The target is the tRNA threonylcarbamoyladenosine biosynthesis protein TsaE from Verrucomicrobiota.

Target sequence: MKKILTSEKETREFGAEIAGDLRPGDVLGLMGQLGAGKTHFTQGIVAALGSETAVTSPTFTLVNEYHDGRLPVFHFDFYRMDSPDEVVKIGWDEFLDEPGVVIVEWADKFPELLPDHTTWWKFSMAEDESRVLES

Starting minibinder: MREPDHVEIRVEPFDKRHSLVILEFFYGEVVNRSRYIIPARDTERVLDFLRRIYGSKIKKIEIEEQ

Backbone model:
Amino acid sequence: MKKILTSEKETREFGAEIAGDLRPGDVLGLMGQLGAGKTHFTQGIVAALGSETAVTSPTFTLVNEYHDGRLPVFHFDFYRMDSPDEVVKIGWDEFLDEPGVVIVEWADKFPELLPDHTTWWKFSMAEDESRVLES
Amino acid sequence: MREPDHVEIRVEPFDKRHSLVILEFFYGEVVNRSRYIIPARDTERVLDFLRRIYGSKIKKIEIEEQ
């Protein structure tokens, strides 16, 4: 599947569409360059699942847990992780075993951690600066 | 955006030089969480920053240092 998105709003709206198909145990692996829309896509999913909360952090977050929507969402960002061992130490295996959706930004940094049923999304920018999502 | 009823903060060792900070945001019976890593030497500075953001919403701070 290939989707062309022309705004942050369109990216969040497409995330909301995808959220309608998500089930407990689903894992989404997001890859692509900085600024290509991974976080806006994730925000759209989390909001569409019914979460009304945001978390403000003084630095880059490694894991956010959203339990207030219709499905738990476990949002990982591998960007600042130095090794797969660090991911395991913060509870990766336990989150994979919980009923809920796991969304991983920069997932291609440690692809060996993601299970075989992971749905991969590639984010890129076209020459006209529109965002391209491929799965 | 919905504000939490209260916030709890935990700081745990992560490795020799880093600490794991865990923020827990309480919405009635539901808890959302955020986890991130800081240099261990920055713990006091980060806690001061969090106190400025959340103020009296913070009901518990628990620090496990090595």

All structures and binding outcomes here come from computation, and none has been measured.

The first variant carries H18R, in the binder's second strand, where the histidine has no stable contact with the target. Predicted affinity increases, and the variant becomes the reference. R18 forms salt bridges with target D82 and E86, probably because arginine has both the reach and the positive charge that this acidic patch needs.

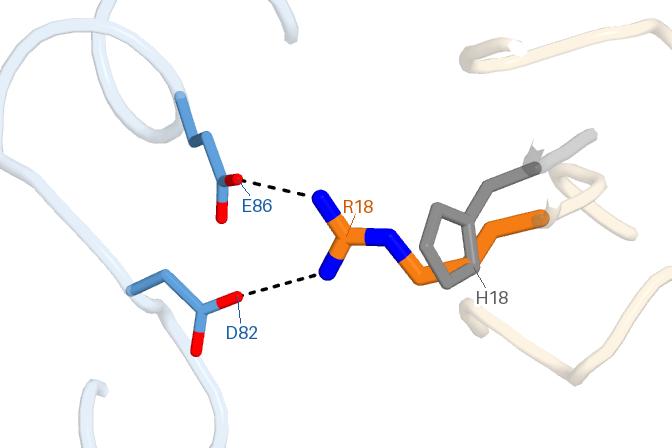
H18R beside target D82 and E86, with the old side chain in gray, the new one in orange and target residues in blue. Each close-up shows one of several predicted models, with close polar atoms joined by dashes; a bond that most other predictions lack is treated as absent in the text.

Next is M1Q+R35L+Y36F. M1, in the N-terminal loop, rests on target A54. In the third strand, R35 hydrogen-bonds through its backbone to target L62 and V63 and forms a salt bridge with E65, while Y36 lies against target S57, T59, F60 and T61. Computed binding goes up, and all three mutations are kept. Q1 stays on A54, L35 retains the backbone bonds without the salt bridge, and F36 settles on P58 and T59. A less polar strand may suit this surface, though no mutation can be credited individually.

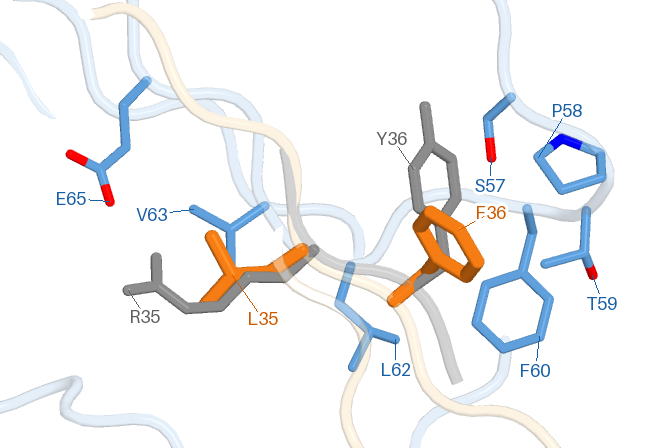
Y36F and R35L with target S57, P58, T59, F60, L62, V63 and E65.

R18D+I37L changes the arginine paired with target D82 and E86, and a third-strand isoleucine touching target L62. Predicted affinity is about level, so the reference stands. D18 has no stable contact, and L37 still touches L62. The binder's R17 now pairs with D82, which may offset the lost bridges.

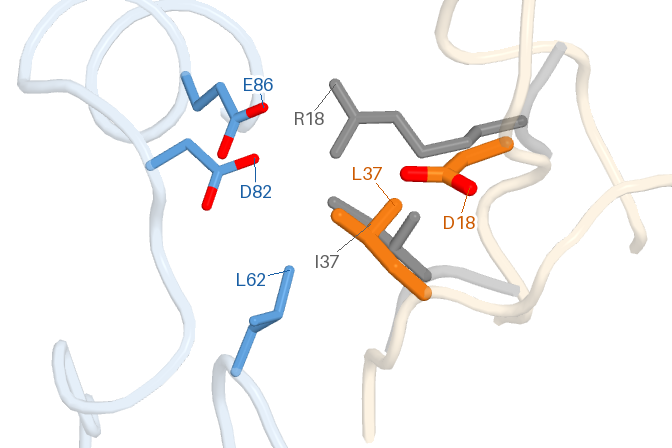
I37L and R18D with target L62, D82 and E86.

In Y27A+F49M, the second-strand tyrosine contacts target T53 and the helix phenylalanine contacts target P58. The pair is computed to be favorable and is carried forward. Both replacements keep those partners. Binder R2 gains a backbone bond to target A54, F25 reaches target T56, and N32 switches to the backbone of T53 while leaving E65. Less bulk may let the binder sit closer.

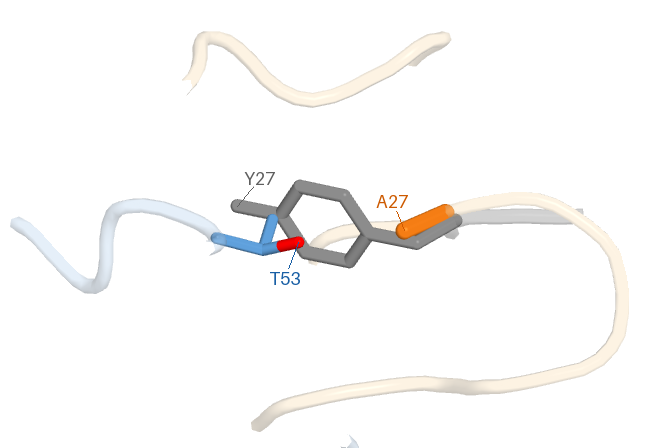
Y27A beside target T53.

S34A+F36M alters the third strand, where S34 hydrogen-bonds to target T61 and N64 and F36 covers target P58 and T59. Predicted affinity decreases, and the variant is dropped. A34 touches T61 but has no hydroxyl for those bonds, and M36 slides to F60 and T61. Either loss could be responsible.

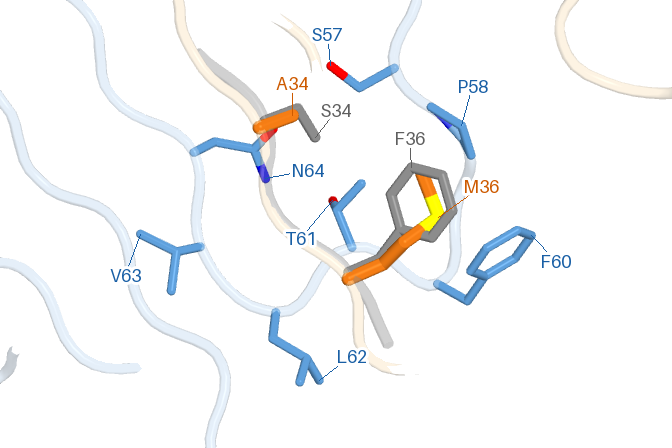
F36M and S34A with target S57, P58, F60, T61, L62, V63 and N64.

V30L+N32I lies earlier in that strand. V30 contacts target H67 and D68, and N32 hydrogen-bonds to D68 and the backbones of T53 and H67. Computed binding goes down, leaving the reference in place. L30 keeps only H67, and I32 rests on target T53, V55 and Y66. Nonpolar contact seems a poor substitute for the amide's hydrogen bonds.

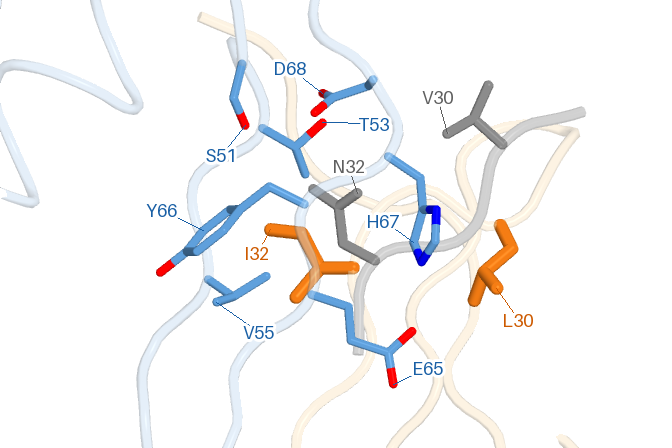
N32I and V30L with target S51, T53, V55, E65, Y66, H67 and D68.

S34G+L50I replaces the serine bonded to target T61 and N64 and a helix leucine touching target P58. Predicted affinity falls sharply, and neither mutation is kept. G34 only grazes the target, and I50 has no lasting contact. Glycine may also loosen the strand that pairs with the target.

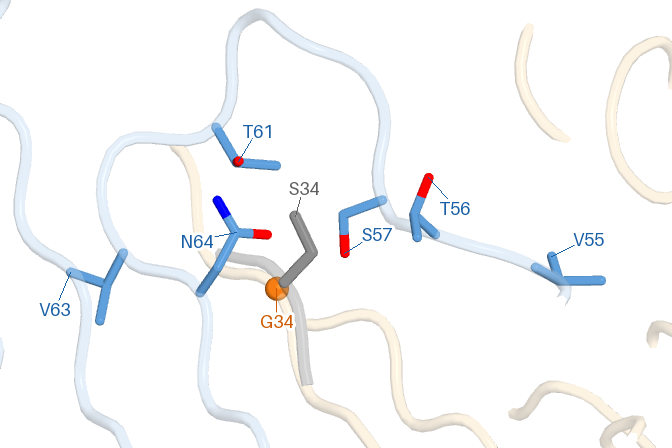
S34G with target V55, T56, S57, T61, V63 and N64.

R2A+P4L concerns the N-terminal loop. R2 lies against target E52 and makes backbone bonds with E52 and A54, while P4 just brushes target T53. This variant is computed to be unfavorable and is set aside. A2 retains only a backbone bond to E52, and L4 adds little. Binder F25 and A27 lose target T56 and T53, suggesting that the loop helps seat its neighbors.

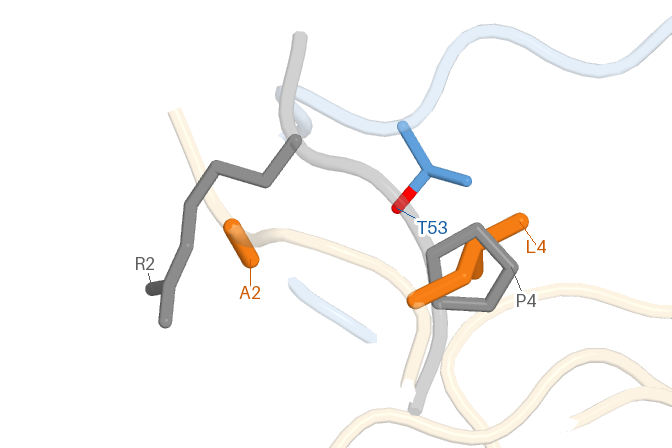
R2A and P4L near target T53, with the old binder overlaid on the variant's pose.

R33Y changes a third-strand arginine that engages target E65 through backbone bonding, side-chain packing and a salt bridge. Computed binding goes down steeply, so R33 stays. The binder adopts a different pose, with no stable contact for Y33. The charge pair probably helps hold the strands in register.

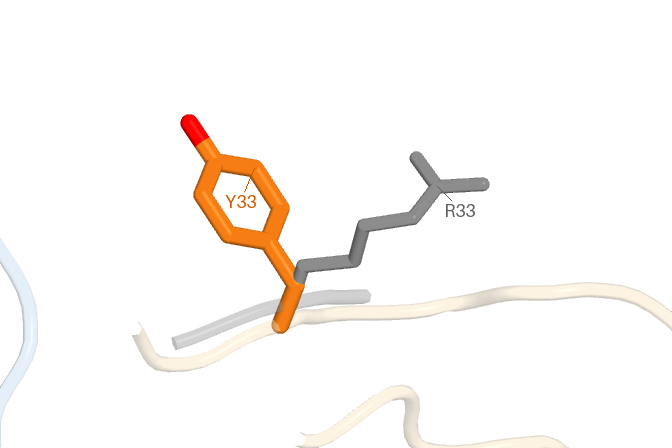
R33Y, with the old binder overlaid on the variant's pose.

F14R is in the first strand, where the phenylalanine sits against target E86, K89 and I90 and its backbone bonds to K89. Predicted affinity decreases greatly, and the mutation is discarded. The complex can no longer be modelled reliably, so new contacts are unknown. Arginine plausibly fits poorly beside nonpolar I90 and positive K89.

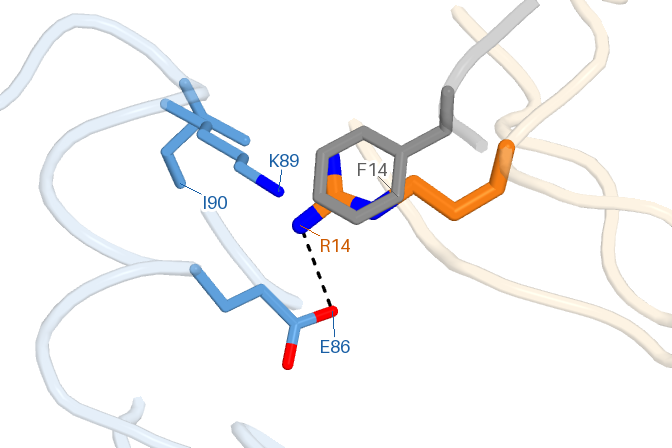
F14R with target E86, K89 and I90.

P4L+D15Q+Y54N spans the loop, first strand and helix. P4 and D15 lightly touch target T53 and K89, respectively, and Y54 hydrogen-bonds to target T56, including its backbone. Predicted affinity falls, and the reference holds. L4 remains peripheral, Q15 gains a hydrogen bond to K89, and N54 hardly reaches T56. That shortfall, with the loss of backbone bonds from binder R2 and F14, likely outweighs the gain.

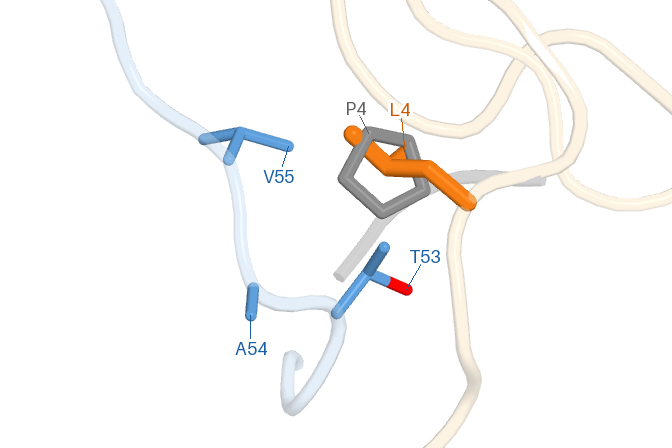
P4L with target T53, A54 and V55.

In L23I+N32P, the second-strand leucine skims target T56, S57 and P58, and the asparagine bonds to target T53, H67 and D68. The combination is computed to be strongly unfavorable and is not retained. The pose shifts, I23 has no stable contact, and P32 merely rests on target E65 and H67. Proline lacks both the side-chain amide and a backbone NH, which probably disrupts the strand.

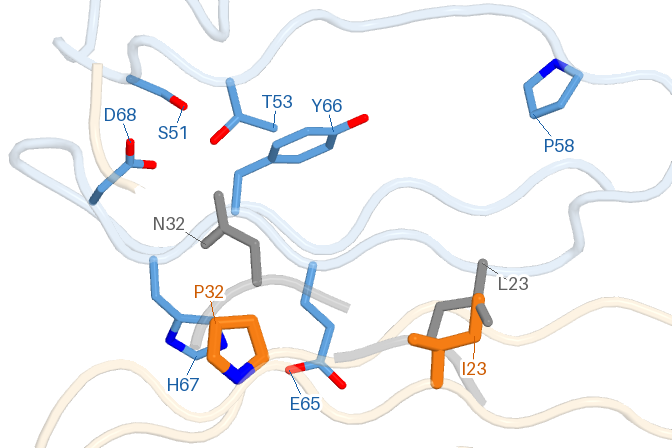
N32P and L23I with target S51, T53, P58, E65, Y66, H67 and D68.

F14Y+I37Y puts tyrosines in place of the ring on target E86, K89 and I90 and the isoleucine on target L62. Computed binding goes down markedly, and the reference is unchanged. Y37 still meets L62, but Y14 keeps only K89. Together with F14R, this suggests that position 14 dislikes added polarity, although the bulk of Y37 may contribute.

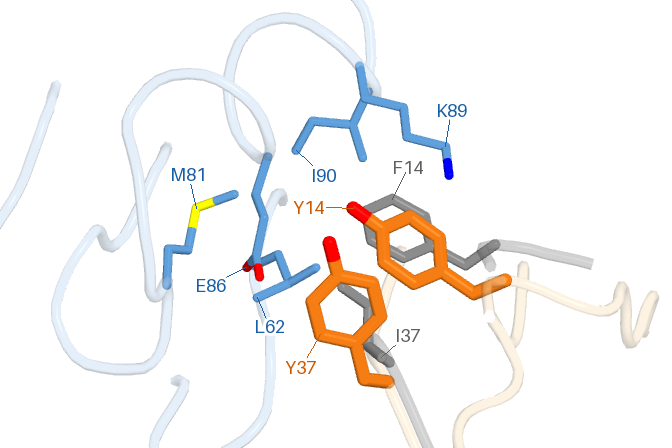
F14Y and I37Y with target L62, M81, E86, K89 and I90.

R2H+I53M changes the loop arginine on target E52 and A54 and a helix isoleucine on target P58. Predicted affinity rises, making this the new reference. H2 preserves the backbone bonds and adds a hydrogen bond to E52, while the longer, flexible M53 covers target S57 as well as P58. Either addition could explain the gain.

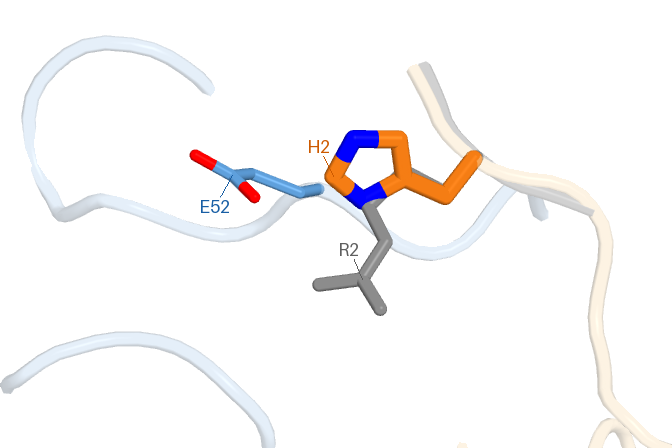
R2H beside target E52.

F36L+L50A shortens the phenylalanine on target S57, P58, T59 and T61 and the leucine on P58. Predicted affinity decreases by a large margin, so both stay as they were. L36 touches P58, F60 and T61, and A50 falls out of contact. Smaller side chains probably leave the P58 loop poorly enclosed.

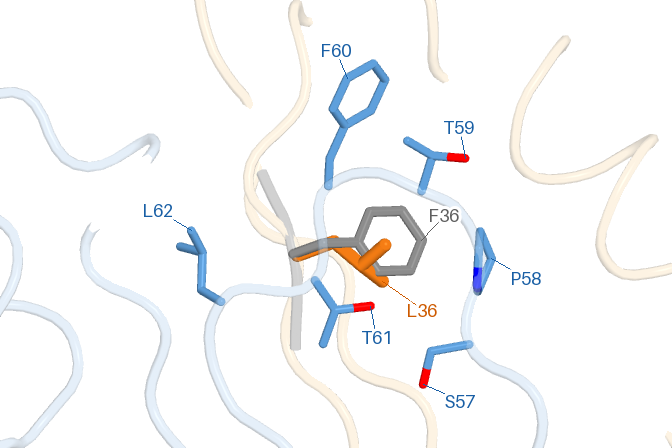
F36L with target S57, P58, T59, F60, T61 and L62.

H2T+S34I+I37T replaces the histidine bonded to target E52, the serine bonded to target N64 and the isoleucine on target L62. The set is computed to be unfavorable and is dropped. T2 keeps its backbone bonds but loses the extra bond to E52, and T37 stays on L62. I34 contacts target S57, P58 and T61 without bonding to N64. Every replacement of S34 has removed that bond, hinting that the hydroxyl matters.

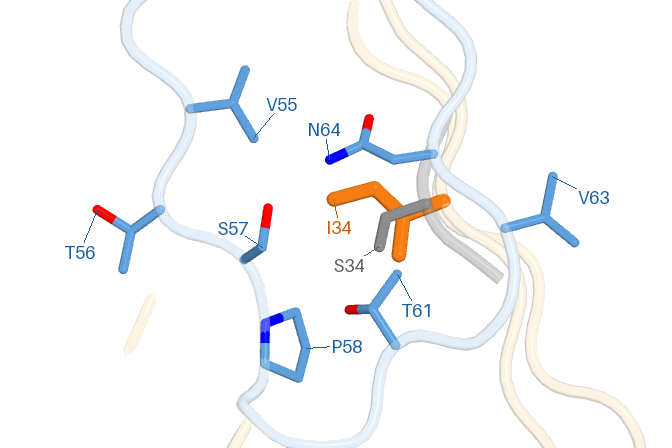
S34I with target V55, T56, S57, P58, T61, V63 and N64.

Q1K changes the terminal glutamine, which lies against target E52 and A54. Computed binding goes down sharply, and Q1 is retained. K1 makes a backbone bond to E52 but no salt bridge, and binder H2 loses its extra E52 bond and its pairing with A54. The loop appears to be unseated, though the contacts do not fully explain so large an effect.

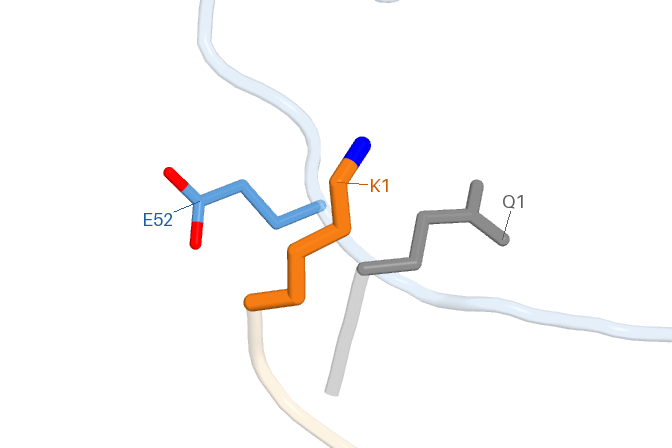
Q1K beside target E52, with the old binder overlaid on the variant's pose.

R33Q+L35A+M53Y alters the arginine paired with target E65, the leucine whose backbone bonds to target L62 and V63, and the methionine on target S57 and P58. Predicted affinity falls heavily, and the variant is rejected. The pose shifts, Q33 and A35 make only glancing contact, and Y53 moves to target L62, R80, M81 and E86. As with R33Y, losing the E65 anchor may release the strand pairing.

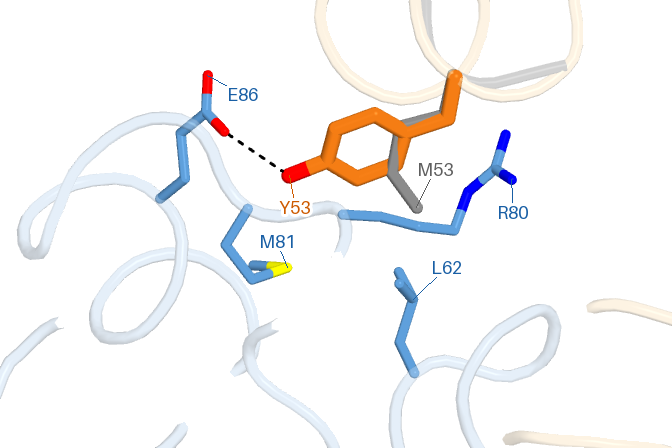
M53Y with target L62, R80, M81 and E86, with the old binder overlaid on the variant's pose.

The best design is the last reference, M1Q+R2H+H18R+Y27A+R35L+Y36F+F49M+I53M. Its predicted binding is far stronger than that of the starting design, and its interface is modelled with confidence.

Final sequence: QHEPDHVEIRVEPFDKRRSLVILEFFAGEVVNRSLFIIPARDTERVLDMLRRMYGSKIKKIEIEEQ

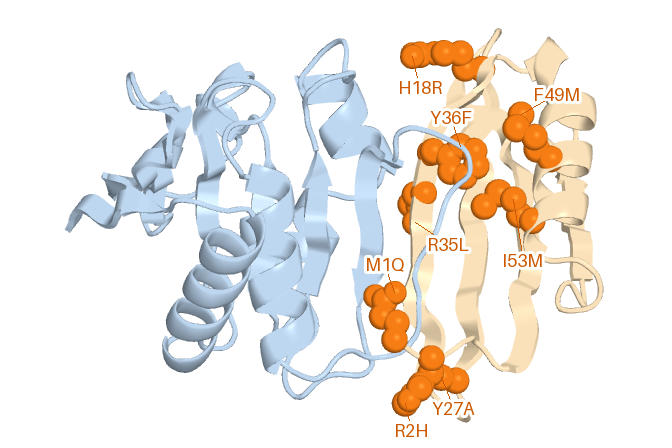
The whole final complex, with the target in pale blue, the binder in pale orange and side chains that differ from the start as orange spheres.

The predictions favor a binder whose third strand pairs with target L62, V63 and E65. Along it, they favor arginine at 33 for the E65 salt bridge, asparagine at 32 for target T53, H67 and D68, and serine at 34 for target N64. Position 35 can be nonpolar, and 37 appears to accept isoleucine or leucine against target L62. Around target P58, they favor F36 with the flexible nonpolar side chains M49, L50 and M53, and Y54 bonding to target T56. Most of these preferences come from combined mutations and remain tentative.

At the edges, the favored residues are phenylalanine at 14 against target I90, a positive side chain such as R18 near target D82 and E86, a small residue at 27 against target T53, and Q1 and H2 on target E52 and A54. The predictions argue against tyrosine at 33, arginine at 14 and lysine at 1, each unfavorable alone. Less directly, they discourage removing the hydrogen-bonding groups at 32, 34 and 54, placing glycine or proline in the pairing strand, and shrinking the side chains at 36 and 50.